Side-chain edits in a nanobody against a YafQ family toxin

The target is a bacterial YafQ family toxin from a type II toxin-antitoxin system.

Target sequence: MYELIYASKFKKDVKLCQKRNYDFSEFKKIISELESTGEASAKYRPHTLSGDYAGCWECHIKPDWLLIWYYVDGNTIYLARTGTHSDLFK

Starting nanobody, numbered sequentially along the chain: EVKLVESGGGLVQPGGSLRLSCAASGFTLSIFDTGWYRQTPGKQRDLVADIDSDGETDYGDSVKGRFTISRDNTKNTVYLQMNSLKPEDTAVYYCAAFRTGYGAMAYWGQGTQVTVSS

In silico complex, binder last:
Amino acid sequence: MYELIYASKFKKDVKLCQKRNYDFSEFKKIISELESTGEASAKYRPHTLSGDYAGCWECHIKPDWLLIWYYVDGNTIYLARTGTHSDLFK
Amino acid sequence: EVKLVESGGGLVQPGGSLRLSCAASGFTLSIFDTGWYRQTPGKQRDLVADIDSDGETDYGDSVKGRFTISRDNTKNTVYLQMNSLKPEDTAVYYCAAFRTGYGAMAYWGQGTQVTVSS
């Protein structure tokens, strides 16, 4: 069981995704997996990032809808960003 | 050395006020998302208030209207003004700072005890 901390930017990102009428069904599943096990299922292709997001993980909610997080302490996850490649990698 | 140092905790009567301070050293607080979290024994930490690098704030539901977070960039310090305190606000209050866009960074203070009791 992992503690989830939601970044202020993450909350703004979610609002933008809601305004774009994204389907949050897979998003909710991934959040539940991170909370319960600390990992996203392989179907979401989780992997580490480099560069500006060094130290972070990402996975794919949809082909162009990403979730970015990092681990804090032993059992805490900081949910950092979500959105399209263009939103997150400018 | 990177530090967050909380101060301003203590014992206060119900209905009273306290102002918590969190001074940062070794890094620039204004480019971090900073917040106050509180913890009672046996529970996970709850969001009290946060202020992001753009200055936008968010609050936990139980403290909205009573607590105000603010940041003074010239002092590299974030504050929590706590008004109308209730016994339910009794907890250890932690300052935390998070940054994603320059590597994954998370810093926590040691915590300061707030006790609201007659």

Every structure and binding outcome here is computed rather than measured.

The starting nanobody is the first template, the design against which a mutant is judged. The first edit is Gly103→Tyr in its CDR3 loop, where the glycine just grazes the target's Asp52 and Ala54. Predicted binding is far weaker. The mutant has no reliable placement on the target, so the reason is an inference: the loop may need glycine's small size or unusual backbone freedom here.

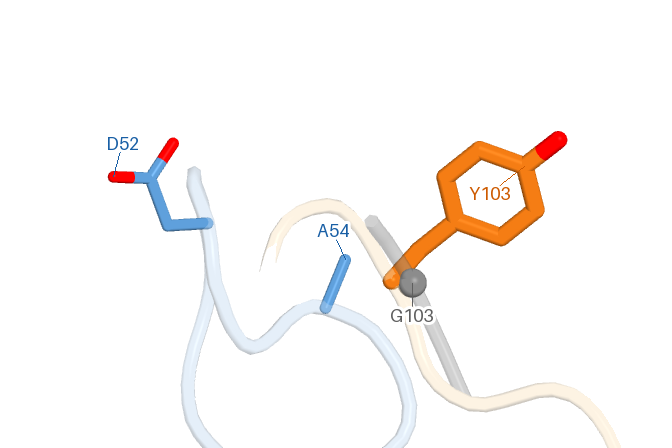
Gly103→Tyr, with the old residue in gray, the new side chain in orange and the target's Asp52 and Ala54 in blue. In every panel, a dashed line is a polar contact in that particular model; the text counts only contacts that most of the models share.

Phe98→Arg changes a CDR3 residue whose ring rests against the target's Ile5 and Tyr78, both on strands. This mutant is predicted to bind far more weakly, and its modelled position is uncertain. Arginine would bring a charge onto a largely nonpolar patch, where shedding water is probably costly.

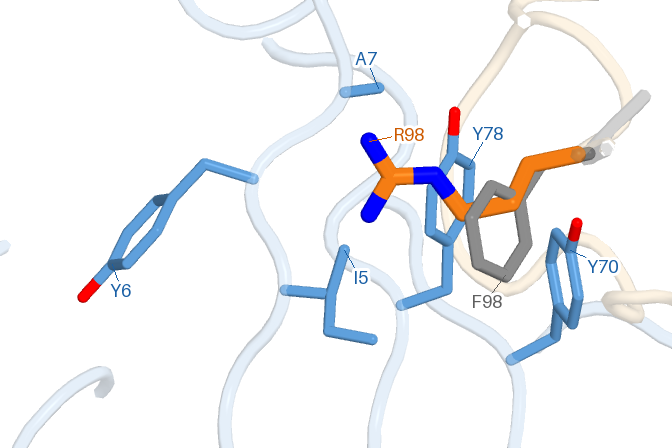
Phe98→Arg, laid onto the template's pose, with target residues including Ile5, Tyr70 and Tyr78.

Phe98→Val puts a small, branched hydrocarbon in place of the same ring on the target's Ile5 and Tyr78. The edit is predicted to be very harmful. No trustworthy complex emerges, and valine may simply be too short to span the two target side chains.

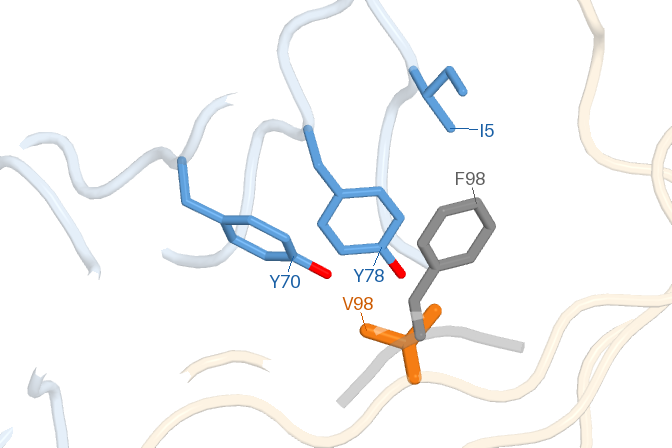
Phe98→Val beside the target's Ile5, Tyr70 and Tyr78.

Phe98→Ile offers the target's Ile5 and Tyr78 a side chain one carbon larger than valine. Predicted binding is again far weaker, with no dependable pose. Taken together, the substitutions suggest that being hydrophobic is not enough, and that the size and flat shape of the ring matter. The template keeps Phe98.

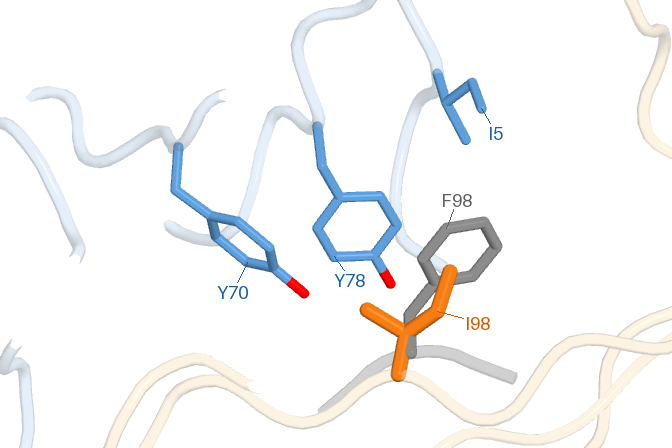
Phe98→Ile with the target's Ile5, Tyr70 and Tyr78.

Further along CDR3, Thr100→Tyr enlarges a residue that sits against the target's Tyr53 and Ala80. The mutant is predicted to bind more weakly. Tyrosine keeps both partners and also reaches the target's Arg81, while the nanobody's Gln44 gains a hydrogen bond to the backbone of target Tyr2. These added contacts do not explain the loss, though the site may suit a compact residue better.

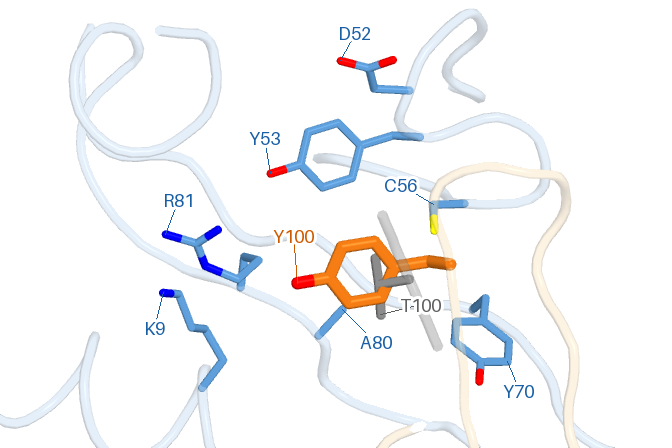
Thr100→Tyr among target residues including Tyr53, Ala80 and Arg81.

Gly101→Leu adds a side chain at a CDR3 position that only brushes the target's Asp52. Predicted binding is far stronger, and this mutant becomes the template. Leucine lies against the target's Asp52 and Tyr53, and the neighboring nanobody residue Tyr102 now also leans on that aspartate, although the nanobody's Asp50 loses its salt bridge to target Lys11. The gain could come from closer packing, or from steadying the loop by replacing a flexible glycine.

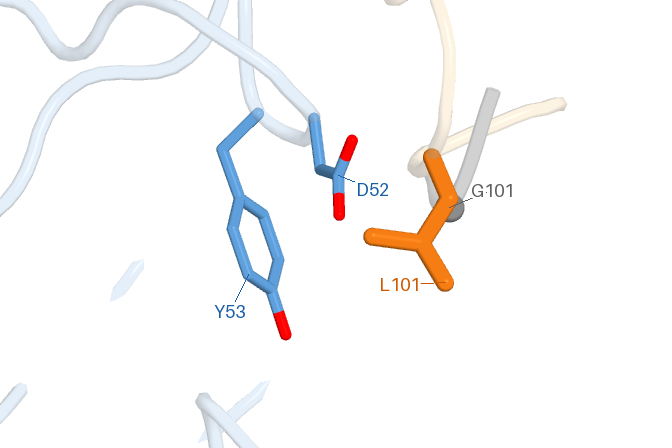
Gly101→Leu next to the target's Asp52 and Tyr53.

With Leu101 carried forward, Thr57→Ile alters a CDR2 residue that has no lasting contact with the target. The edit is predicted to be harmless, with no clear benefit. Isoleucine also stays out of contact, which probably explains the indifference. A hydrogen bond appears between the nanobody's Asp33 and the target's Tyr78, but the template stays as it is.

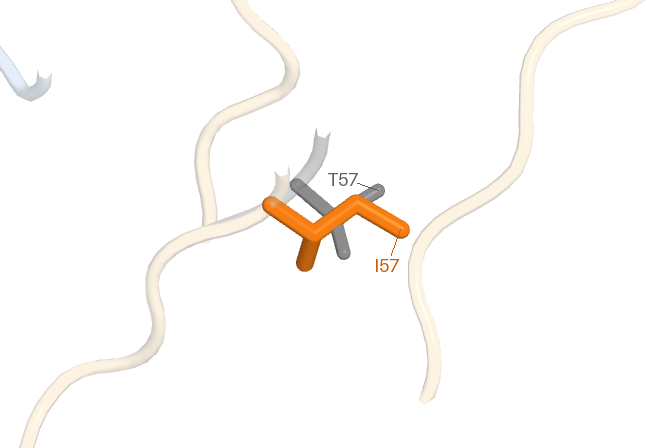
Thr57→Ile, with no target residue close enough to be drawn.

The nanobody has an Asp52 of its own, in CDR2, which holds no steady partner in this template. Asp52→Ser shortens it and removes its charge. Predicted binding is essentially unchanged. Serine finds no partner either, so the charge appears dispensable, and the edit is not kept.

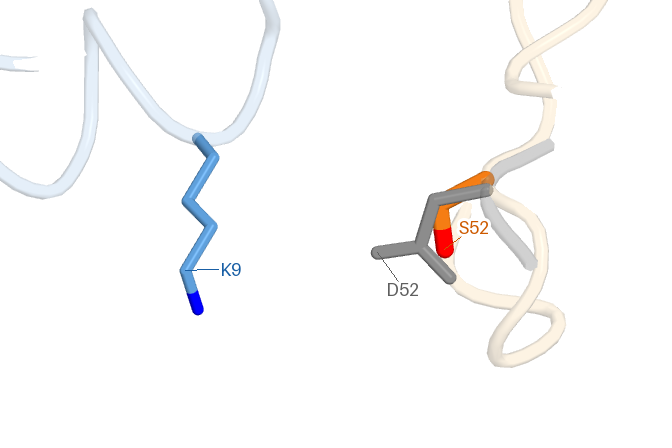
The nanobody's Asp52→Ser edit near the target's Lys9.

Leu101→Asn swaps the leucine lying on the target's Asp52 and Tyr53 for a polar residue of similar size. This mutant is predicted to bind about as tightly as the template, which keeps its leucine. Asparagine only skims those two residues. That argues against hydrophobic packing as the main source of the earlier gain, and suggests that replacing glycine matters more.

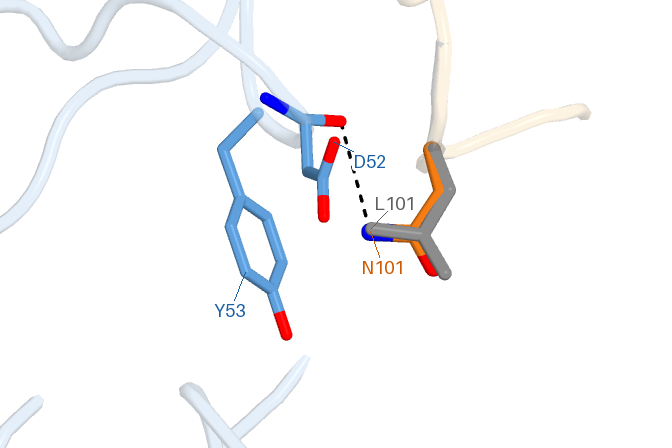
Leu101→Asn beside the target's Asp52 and Tyr53.

In CDR1, Asp33→Trp puts the largest side chain where the template's aspartate lightly touches the target's Tyr78. Predicted binding is much weaker, and the nanobody cannot be placed with confidence. A light contact need not mean spare room, and tryptophan may crowd the tyrosine on which the nanobody's Phe98 also rests.

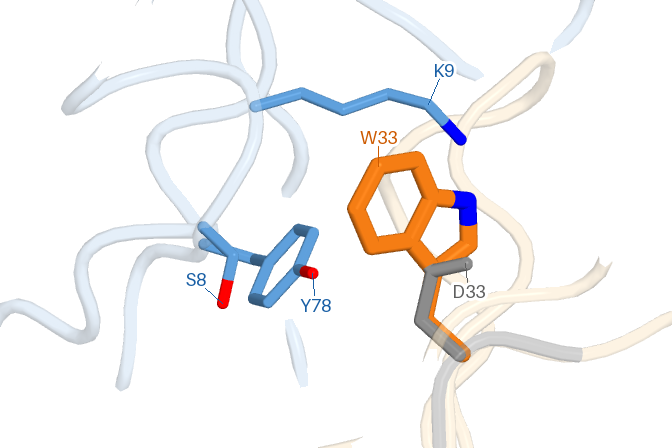
Asp33→Trp, laid onto the template's pose, with the target's Ser8, Lys9 and Tyr78.

Asp52→Tyr gives the nanobody an aromatic ring at the CDR2 position where aspartate has no regular target contact. The edit is predicted to be harmful. Tyrosine does reach the target, pressing against Ser8 and Lys9. Since serine is tolerated here, the lost charge is an unlikely cause, and the bulky ring may instead fit poorly against this polar surface.

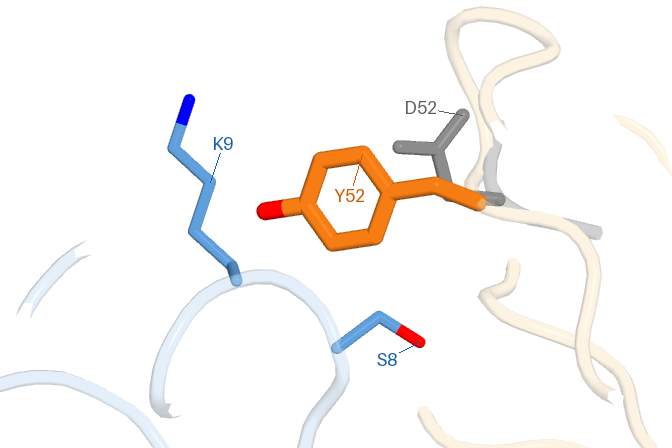
The nanobody's Asp52→Tyr edit with the target's Ser8 and Lys9.

Glu56→Leu replaces a CDR2 glutamate that forms a salt bridge with Lys12, on a target helix. There is little change in predicted binding, and the template retains glutamate. Leucine makes only glancing contact with the lysine. The bridge seems to contribute little, as is common when water competes for both charges.

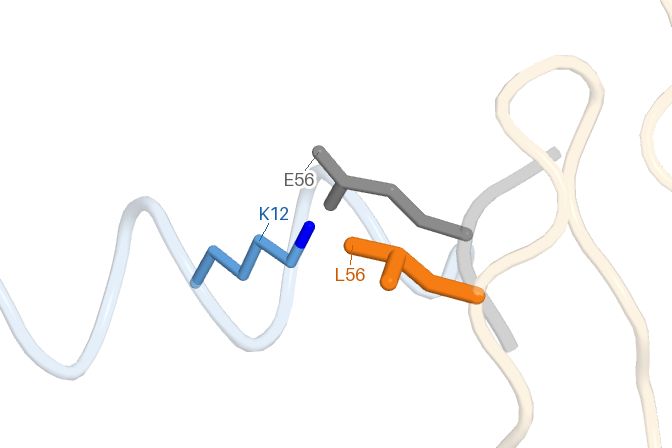
Glu56→Leu next to the target's Lys12.

Back in CDR3, Leu101→Tyr places a ring where leucine meets the target's Asp52 and Tyr53. The edit is predicted to be harmless but no improvement, so leucine stays. Tyrosine rests on the target's Tyr53 and hydrogen bonds to its Arg81. Leucine, asparagine and tyrosine fare alike with different contacts, which fits the idea that a side chain here mainly helps to shape the loop.

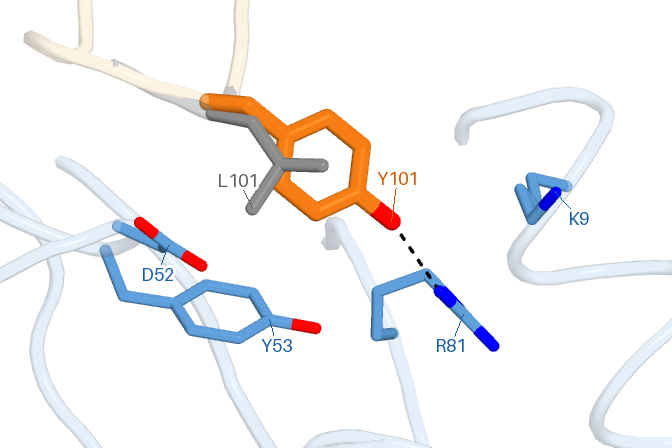
Leu101→Tyr with the target's Lys9, Asp52, Tyr53 and Arg81.

Asp33→Tyr revisits the CDR1 aspartate at the edge of the target's Tyr78, this time with a ring bearing a hydroxyl. The mutant is predicted to bind far more weakly and yields no credible pose. Both aromatic replacements may be too large, although they also both remove the carboxylate, so size and charge cannot be separated.

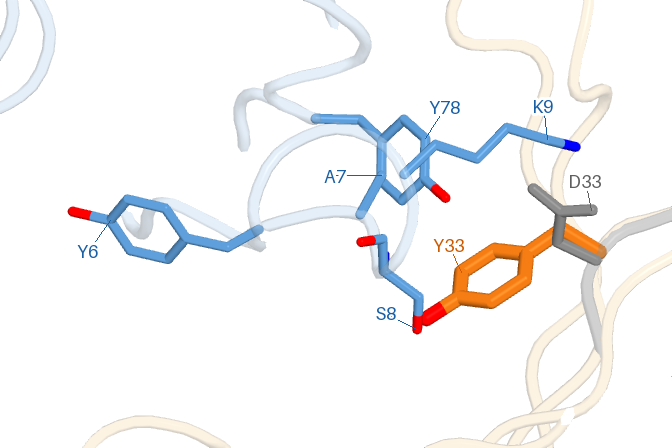
Asp33→Tyr, laid onto the template's pose, with target residues including Ser8, Lys9 and Tyr78.

Asp52→Leu trades the nanobody's unpartnered CDR2 aspartate for a nonpolar side chain of similar shape. This mutant is predicted to bind more tightly and becomes the template, carrying both Leu52 and Leu101. The new leucine only grazes the target's Ser8 and Lys12, so contacts explain little. It may offer modest nonpolar cover that serine cannot, without the bulk of tyrosine.

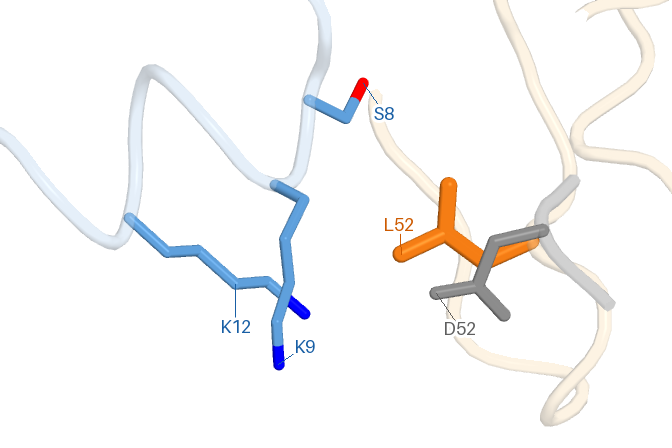
The nanobody's Asp52→Leu edit near the target's Ser8, Lys9 and Lys12.

Tyr102→Gly strips the side chain from a CDR3 residue that leans on the target's Asp52 and shares a backbone-to-backbone hydrogen bond with it. Predicted binding holds about level, and the template is unchanged. Glycine keeps the backbone bond, and the nanobody's Gly103 forms another with the same aspartate. The main chain probably does the important work here, or the new bond offsets the missing ring.

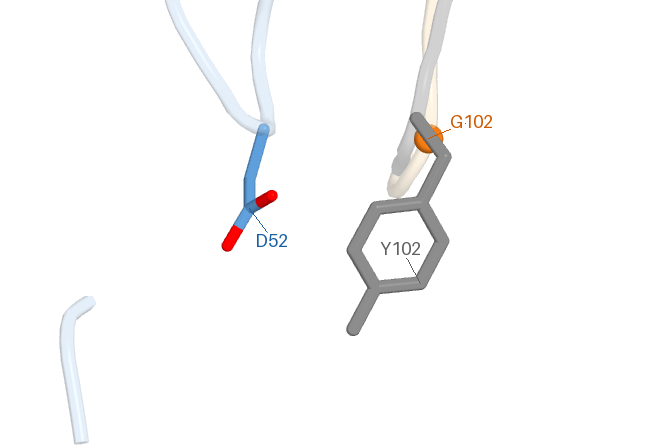
Tyr102→Gly beside the target's Asp52.

Ala104→Asn enlarges a CDR3 residue that nestles against the target's Gly55 and Tyr70 while its backbone hydrogen bonds to that of target Ala54. Predicted binding is weaker. Asparagine keeps the packing partners and bonds to the backbone of Ala54 and Gly55, and the nanobody's Thr100 gains contact with target Tyr70, but the direct pairing of backbones is gone. The larger side chain may hold the two loops apart.

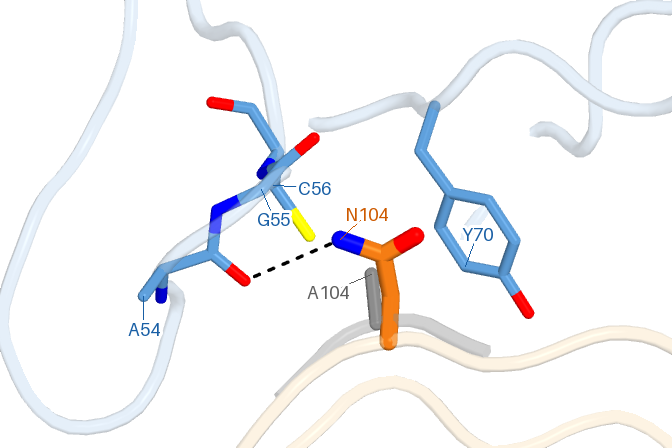
Asp-free view of Ala104→Asn with the target's Ala54, Gly55, Cys56 and Tyr70.

Asp58→Lys reverses the charge of a CDR2 residue that touches and hydrogen bonds to the target's Ser8 and forms a salt bridge with its Lys11. The edit is predicted to be roughly neutral and is not carried forward. Lysine loses both polar interactions and lies against the target's Ser8 and Lys12 instead. Its flexibility may let the charged tip stay in water, limiting repulsion.

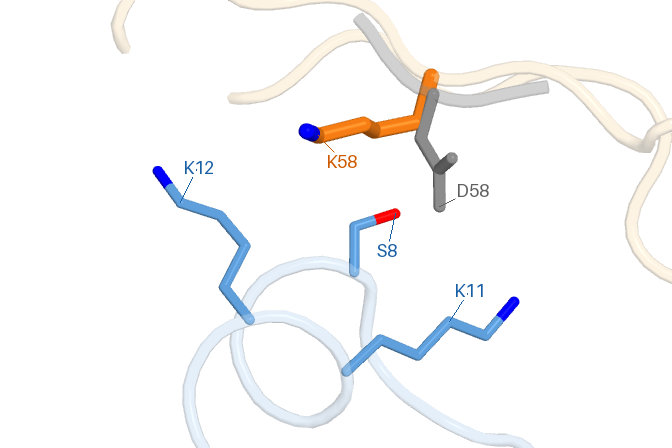
Asp58→Lys with the target's Ser8, Lys11 and Lys12.

Glu56→Asp shortens the CDR2 side chain that pairs with the target's Lys12, while keeping its charge. The mutant is predicted to bind about as well as the template, so glutamate remains. Aspartate preserves the salt bridge. With leucine also tolerated, this position appears to care little about either reach or charge.

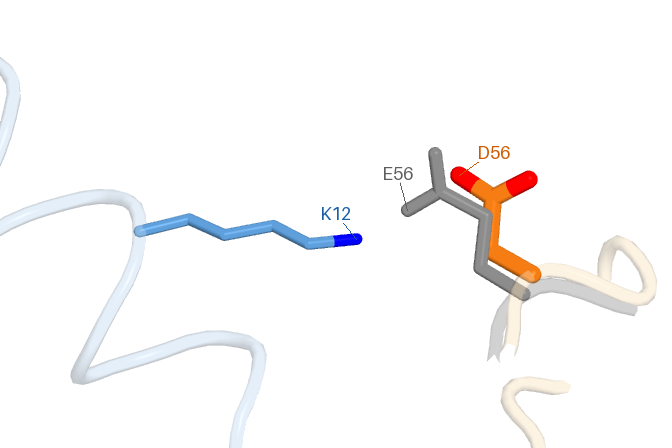
Glu56→Asp next to the target's Lys12.

The best design in the series carries Gly101→Leu and Asp52→Leu. It is predicted to bind far more tightly than the starting nanobody, and its interface is modelled with confidence.

Final sequence: EVKLVESGGGLVQPGGSLRLSCAASGFTLSIFDTGWYRQTPGKQRDLVADILSDGETDYGDSVKGRFTISRDNTKNTVYLQMNSLKPEDTAVYYCAAFRTLYGAMAYWGQGTQVTVSS

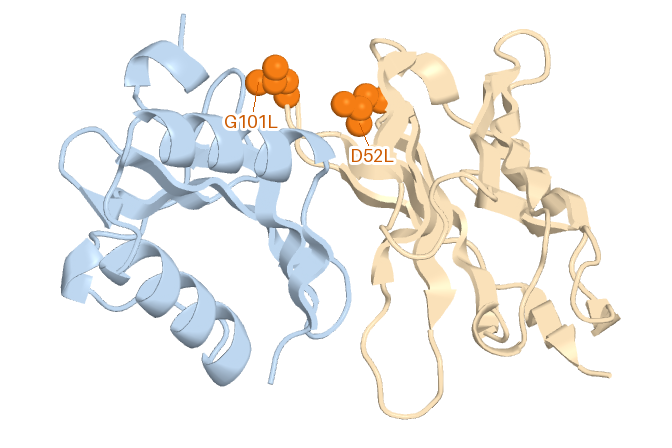
The whole final complex, with the target in pale blue, the nanobody in pale orange and its Leu52 and Leu101 side chains as orange spheres.

The predictions favor a binder that covers the target's strands with nonpolar side chains. The nanobody's Phe98 sits on target Ile5 and Tyr78, and none of the replacements tried can stand in for its ring. Framework residues Tyr37 and Trp108 also meet Ile5, Ala106 in CDR3 meets target Val72, and framework Gln44 and Arg45 engage target Glu3, though no edit tests these positions.

Along the target loop from Asp52 to Gly55, the predictions favor a close backbone fit from CDR3. That means keeping the nanobody's compact Thr100, Gly103 and Ala104, and giving position 101 a side chain, with leucine, asparagine and tyrosine serving about equally. The ring at 102 appears optional. In CDR2, leucine is the preferred residue among those tried at 52, while the salt bridge from either 56 or 58 can be given up with little predicted cost.

What the predictions most consistently disfavor, besides losing Phe98, is added bulk in particular places: aromatic rings at nanobody positions 33, 52, 100 and 103, or asparagine at 104. Some of these make new contacts and still weaken predicted binding, so a side chain's fit appears to matter more than how much of the target it reaches.